Interviewer: What surface of the target does this nanobody cover?

Designer: A mostly helical patch on a DUF968 domain-containing protein from Xanthomonas, combining small and medium hydrophobic side chains with charged residues and exposed backbone. Every structure and binding effect discussed here is computed, not measured.

Interviewer: The target sequence is: MRHSTGTPTAEEVARFELSKEGPCMACVVRMAAGLLPQHLVVVGCDYNHCKSGNRRRGHLLGYALCVWHHRAHPMPRQTTSSTRDRYGPSLMDGSALFHGTYGSDDELIALQTEWIERQLVMA

The starting nanobody, numbered sequentially along its chain, is: QLQLVESGGGLVQAGGSMRLSCAASGTFKLLSMGWHRQAPGKQRELVAKIVLKRTYYDDSVKGRFTISRDNTKNTVYLQMNSLKVEDTAVYYCAAISMRDPNPEYWGQGTQVTVSS

Modelled complex:
Amino acid sequence: MRHSTGTPTAEEVARFELSKEGPCMACVVRMAAGLLPQHLVVVGCDYNHCKSGNRRRGHLLGYALCVWHHRAHPMPRQTTSSTRDRYGPSLMDGSALFHGTYGSDDELIALQTEWIERQLVMA
Amino acid sequence: QLQLVESGGGLVQAGGSMRLSCAASGTFKLLSMGWHRQAPGKQRELVAKIVLKRTYYDDSVKGRFTISRDNTKNTVYLQMNSLKVEDTAVYYCAAISMRDPNPEYWGQGTQVTVSS
Repeated sequence: MRHSTGTPTAEEVARFELSKEGPCMACVVRMAAGLLPQHLVVVGCDYNHCKSGNRRRGHLLGYALCVWHHRAHPMPRQTTSSTRDRYGPSLMDGSALFHGTYGSDDELIALQTEWIERQLVMA
Repeated sequence: QLQLVESGGGLVQAGGSMRLSCAASGTFKLLSMGWHRQAPGKQRELVAKIVLKRTYYDDSVKGRFTISRDNTKNTVYLQMNSLKVEDTAVYYCAAISMRDPNPEYWGQGTQVTVSS
């Protein structure tokens, strides 16, 4: 795979776009813990760009987070408090708390990668 | 498909210890692995699980049971110490794959019997 300093590869573009159309990775972790019903996993997300990779090599490493987990926007017709009770802490509540709850960036990137690989096989 | 094989169950005296193992088939990457139990006449209940690297325990087993995972073998263990008669149940291994987190996969169960 060739990296460029300013132009993402087709694979990187596909990851970015597929991730944003799919489920929130923090919601998926919370569901797996038995703390969020599957039907409440948010689909349609922001892309949380991670700095653990070298951005100069054109890596678009990151994972999908819903507007609550990424930016602490409450769910529709819910308060910030009720959203936090149902969905757990947001990244805006502090990165140490967020990663202690859902996993490290590397773990969430790996989870996103597995979901992407399933979508590409099924496409 | 993903298959889960439990081992390590049996008969133990109250106050004793037992270690359960559960191996997942193949090279599947797993989001979670864990244990549930079902006593006669009761509903199946969560005992412990690992989601990525975070552990969760039912309150009735905290401090007595320890869940651990060997990622190189896709194997989860349940170390059960200070066993009580009320821990008697069929113990089921459960797992969720990273690639397809629904449905959850289940083993066939292993009997644990704690005698007084």

Does L31K, in the binder's CDR1, tend to improve or spoil binding?

Designer: It is predicted to spoil it badly compared with the start, our first reference. L31 rests against target A32 and L111, and with lysine no reliable bound pose emerges. Burying a charge between those nonpolar residues is probably costly.

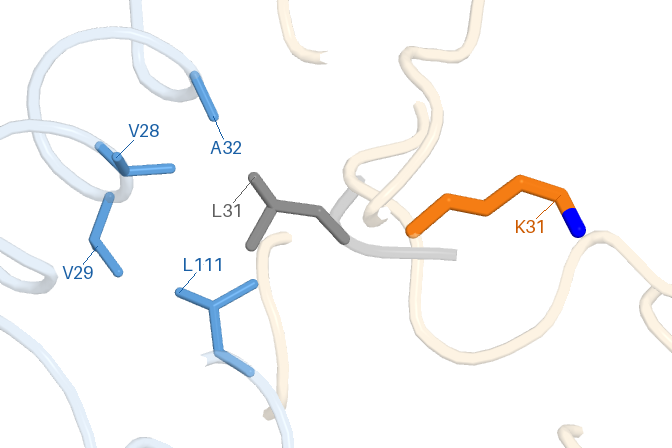
L31K overlaid on the reference pose, with the old side chain gray, the new one orange, and target V28, V29, A32 and L111 blue. Only one of the repeated predictions is pictured each time, with dashes for its possible hydrogen bonds; a bond that most other predictions lack is treated as absent in the text.

Interviewer: Is R54F, in CDR2, a poorer binder than the reference?

Designer: Yes, it is predicted to be poorer. R54 hydrogen-bonds to the backbone of target H99 and G100. A phenyl ring cannot, which may explain why this mutant's placement is uncertain.

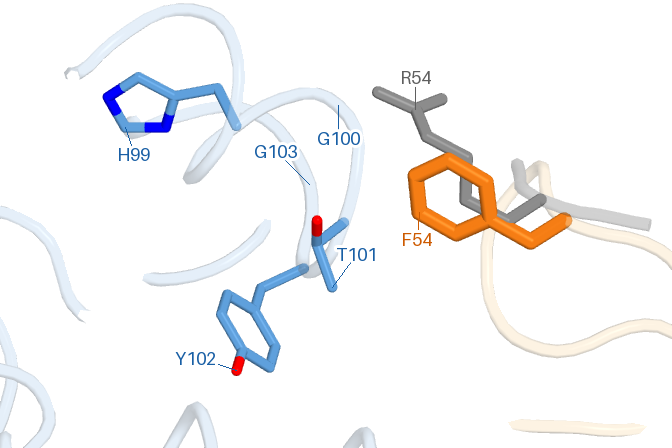
R54F beside target residues H99 through G103.

Interviewer: Assume R54N is introduced instead. Is binding predicted to drop?

Designer: No, it's predicted to rise sharply, and this becomes the reference. N54 hydrogen-bonds to the backbone of target G100 and T101. A short amide plausibly satisfies that backbone while giving up less flexibility than a long arginine.

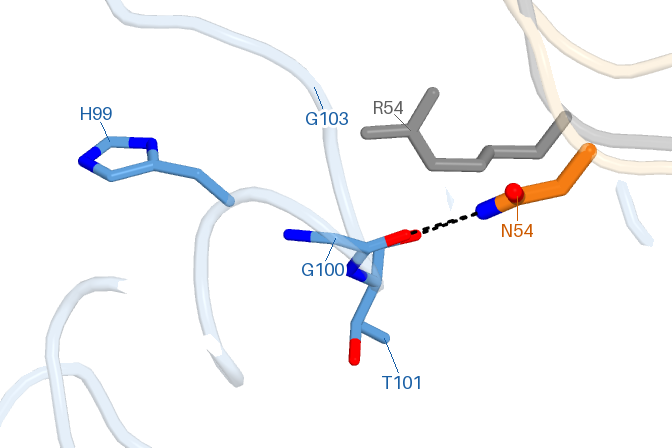
R54N with target H99, G100, T101 and G103.

Interviewer: Where does M98H, in CDR3, land relative to the reference?

Designer: Far below it in the predictions. M98 lies against target L111 and E114, whereas the histidine mutant has no dependable pose. A rigid, polar ring may be unable to follow the helix surface as methionine does.

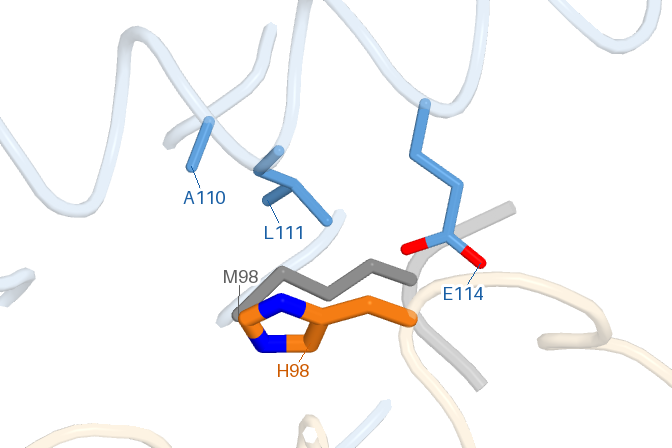
M98H with target A110, L111 and E114.

Interviewer: Assuming the CDR3 mutant N102T were built, would it beat the reference?

Designer: It is expected to, so the mutation stays alongside R54N. N102 hydrogen-bonds to target Q38, while threonine only grazes it, and binder M98 gains contact with target A110. The loop may settle differently, though these contacts don't establish the cause.

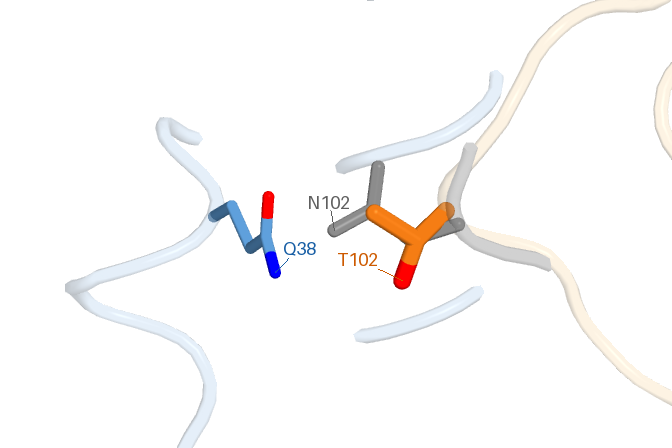
N102T beside target Q38.

Interviewer: Does N54R, restoring the arginine, improve or spoil binding now?

Designer: It spoils predicted binding, so N54 stays. Arginine bonds to the backbone of the same target residues, G100 and T101, and also leans on T101, but binder M98 loses target A110. Similar hydrogen bonds may simply cost more with a longer side chain.

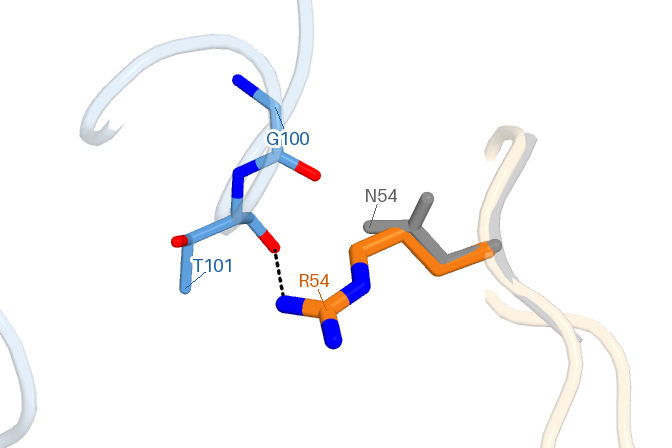
N54R with target G100 and T101.

Interviewer: Is L31V a poorer binder than the reference?

Designer: Yes, far poorer by prediction, with no trustworthy pose. Valine keeps leucine's hydrophobic character but is a carbon shorter, so it may fail to span target A32 and L111.

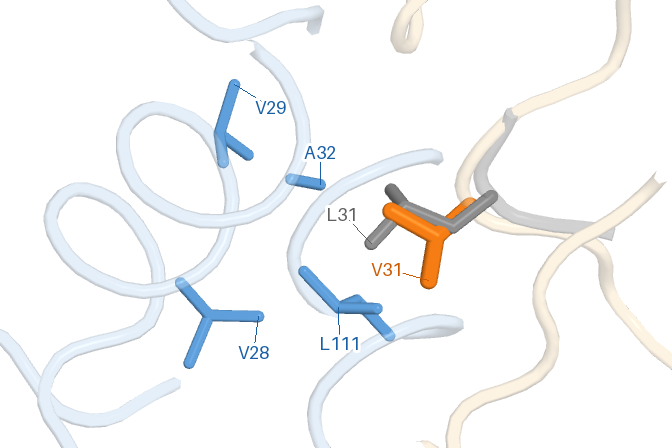
L31V with target V28, V29, A32 and L111.

Interviewer: Assume L31F goes in. Is binding predicted to drop?

Designer: Yes, steeply, and again the binder has no clear placement. The ring may be too bulky for leucine's place against target A32 and L111. Together with lysine and valine, this suggests that both shape and hydrophobicity matter here.

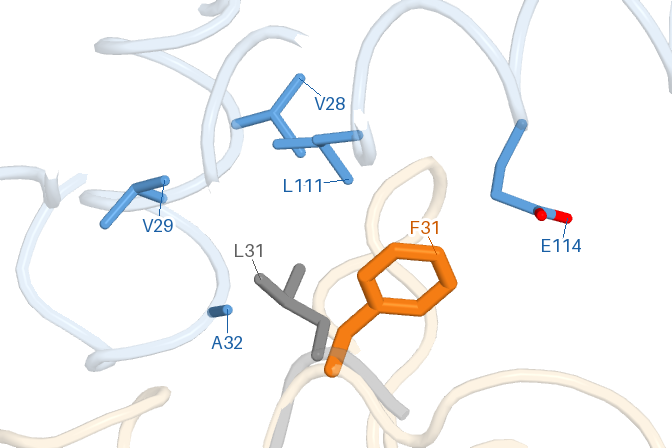
L31F overlaid on the reference pose, with target V28, V29, A32, L111 and E114.

Interviewer: Where does M98Y land relative to the reference?

Designer: Far below it in predicted binding. Tyrosine keeps methionine's contacts with target A110, L111 and E114, and binder R99 gains a backbone hydrogen bond to target R118. However, binder L31 loses target L111, and binder P101 loses target V28. The ring seems to fit at its neighbours' expense.

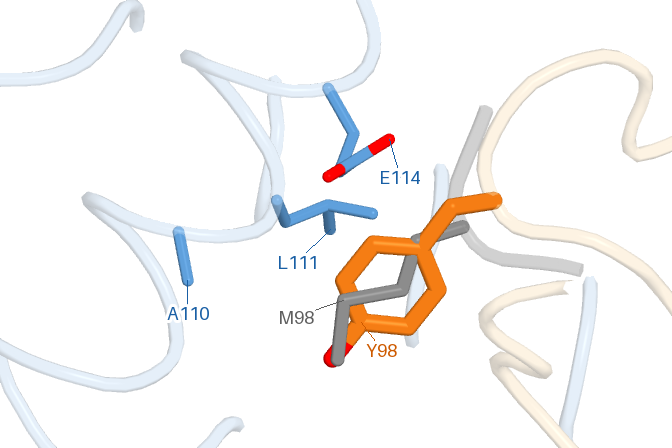
M98Y beside target A110, L111 and E114.

Interviewer: If Y56F, in CDR2, were built, would it beat the reference?

Designer: Probably not; it is predicted to fall short. Both rings sit against target A33, so the contacts don't explain the loss. The difference is tyrosine's hydroxyl, whose role remains unclear.

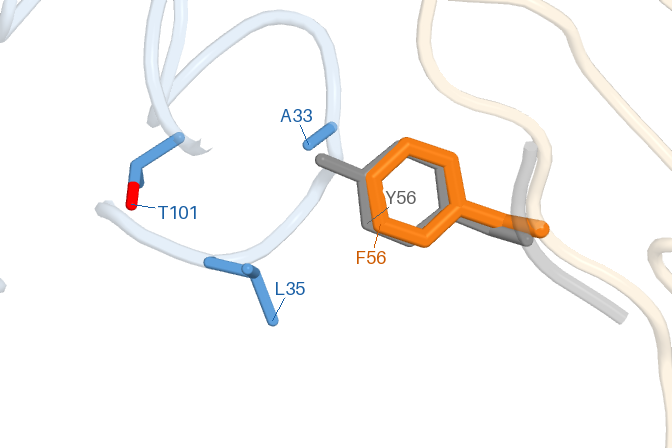
Y56F with target A33, L35 and T101.

Interviewer: Does F28S, in CDR1, tend to help or hurt binding?

Designer: It is predicted to help, and joins R54N+N102T in the reference. Neither phenylalanine nor serine keeps a steady hold on the target. The small polar residue might change how the loop presents binder K29 and L31, but that is conjecture.

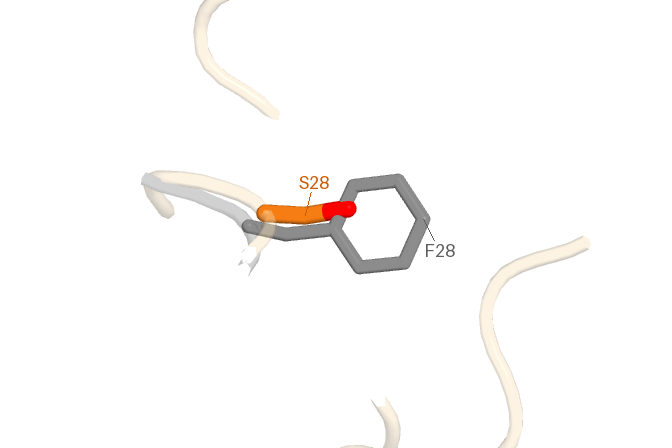
F28S, with no target residue near enough to be drawn.

Interviewer: Is D100N, in CDR3, a poorer binder than that reference?

Designer: No, it is predicted to be equivalent, and D100 stays. The salt bridge to target R118 becomes a hydrogen bond, while binder T102 gains contact with target M31 and a hydrogen bond to target Q38. The negative charge appears dispensable when a similarly shaped polar group replaces it.

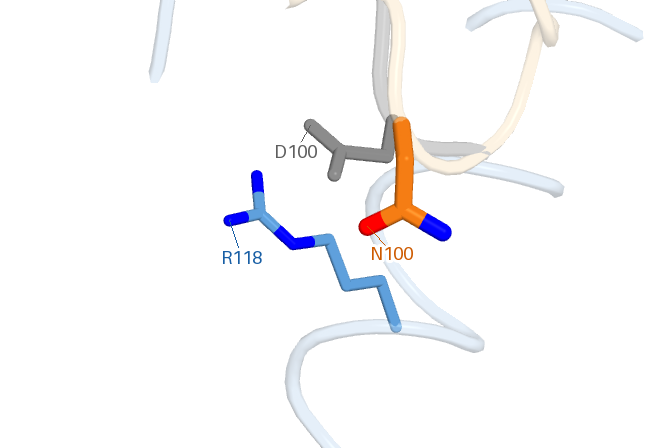
D100N beside target R118.

Interviewer: Suppose P101I is introduced next door. Is binding predicted to drop?

Designer: Yes, it's predicted to drop. Isoleucine retains proline's contact with target V28 and also reaches target W115, so the added contact brings no net gain. Proline's ring may be holding CDR3 in a useful shape.

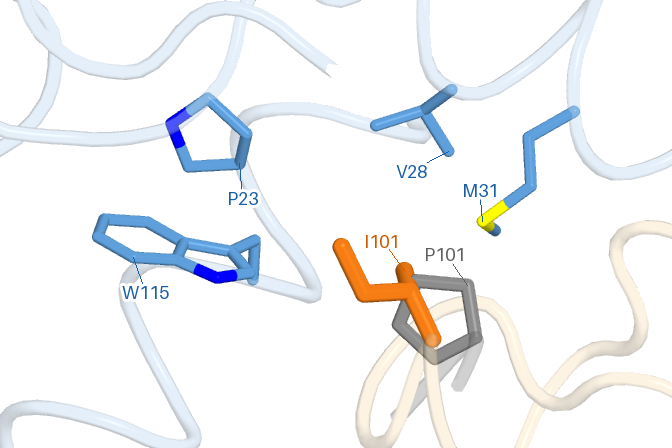
P101I with target P23, V28, M31 and W115.

Interviewer: Where does M98R land relative to the reference?

Designer: Far below it, as modelled. Arginine still touches target L111 and E114 but forms no salt bridge with the glutamate, and binder L52 loses target E107. Like histidine and tyrosine, it probably brings too much polarity or the wrong shape to a site that suits a slim, nonpolar chain.

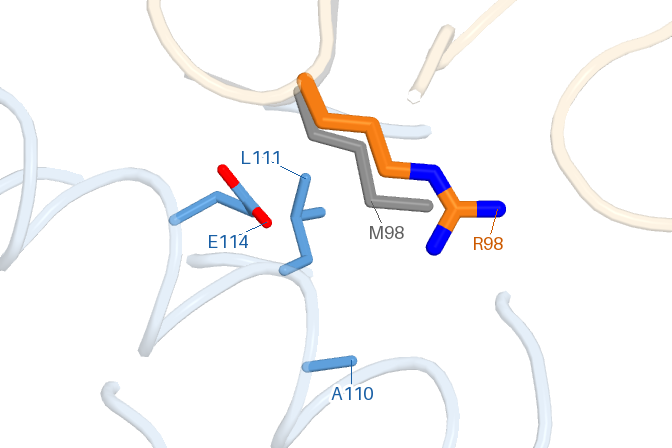
M98R with target A110, L111 and E114.

Interviewer: Assuming N54Y were built, would it beat the reference?

Designer: Probably not; it is expected to fall far short. The amide that bonds to the backbone of target G100 and T101 is gone, and no convincing pose remains. As with phenylalanine, an aromatic ring seems ill suited to this stretch of backbone, even with a hydroxyl.

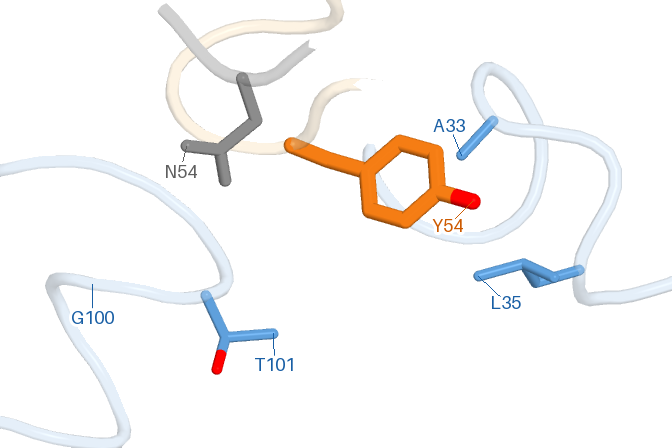
N54Y with target A33, L35, G100 and T101.

Interviewer: Does T102G tend to improve or spoil binding?

Designer: It seems to do neither in the predictions, so T102 stays. In the current reference threonine rests against target Q38, while glycine only brushes target M31 and Q38. The side chain apparently contributes little, so the earlier gain may owe more to removing asparagine than to adding threonine.

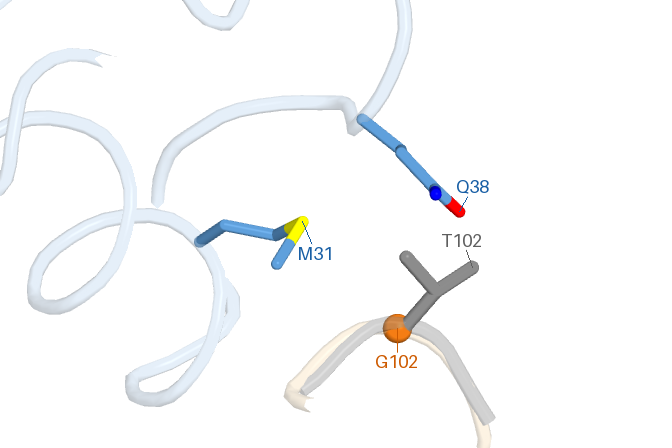
T102G with target M31 and Q38.

Interviewer: Is D100P a poorer binder than the reference?

Designer: Yes, it is predicted to be much poorer. The salt bridge to target R118 gives way to a backbone hydrogen bond, with proline touching target W115 and R118. Binder P101 also loses target V28. Since asparagine is tolerated here, a loop distorted by consecutive prolines is a likelier cause than the lost charge.

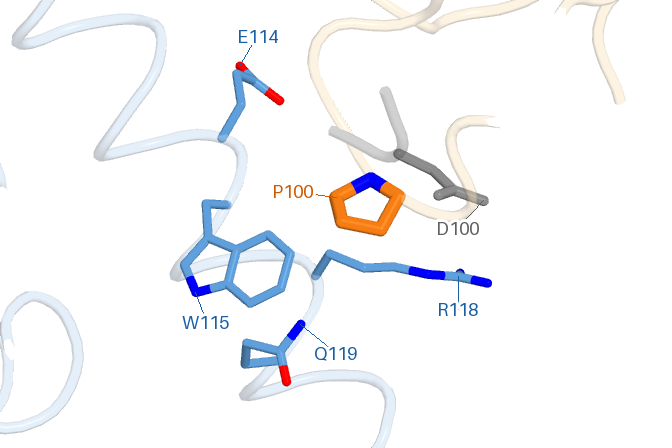
D100P with target E114, W115, R118 and Q119.

Interviewer: Which design ranks highest overall?

Designer: F28S+R54N+N102T, with a confidently modelled interface and far better predicted binding than the start. Its sequence is: QLQLVESGGGLVQAGGSMRLSCAASGTSKLLSMGWHRQAPGKQRELVAKIVLKNTYYDDSVKGRFTISRDNTKNTVYLQMNSLKVEDTAVYYCAAISMRDPTPEYWGQGTQVTVSS

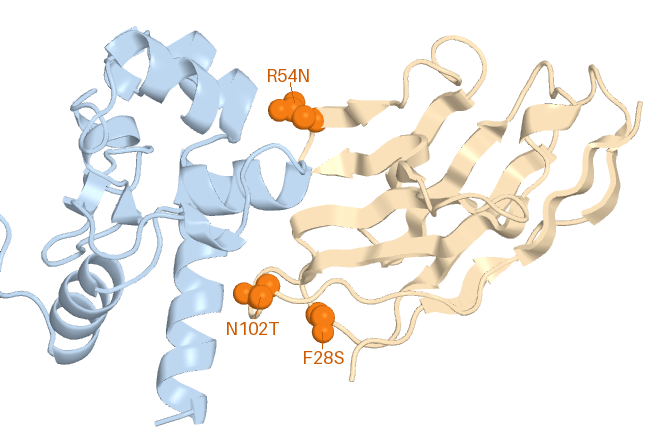
The final complex, with the target pale blue, the binder pale orange, and the side chains changed by F28S+R54N+N102T as orange spheres.

Interviewer: What does this target want from a binder?

Designer: The predictions favor a closely fitted hydrophobic centre, with binder L31 against target A32 and L111, and binder M98 against target L111 and E114. Every replacement tried at either position is heavily penalized. In CDR2, they favor a short hydrogen-bonding side chain, N54, facing the backbone of target G100 and T101, and tyrosine over phenylalanine at 56.

Around that centre, binder K29 and R99 form salt bridges with target E114, though no mutant tests them. Binder position 100 accepts aspartate or asparagine opposite target R118, and 101 prefers proline to isoleucine. Threonine or glycine serves at binder position 102, and serine is favored over phenylalanine at 28, away from direct contact.

The changes to avoid in the binder, by these predictions, are charge or altered size at 31, charge or rings at 98, aromatics or arginine at 54, and proline at 100.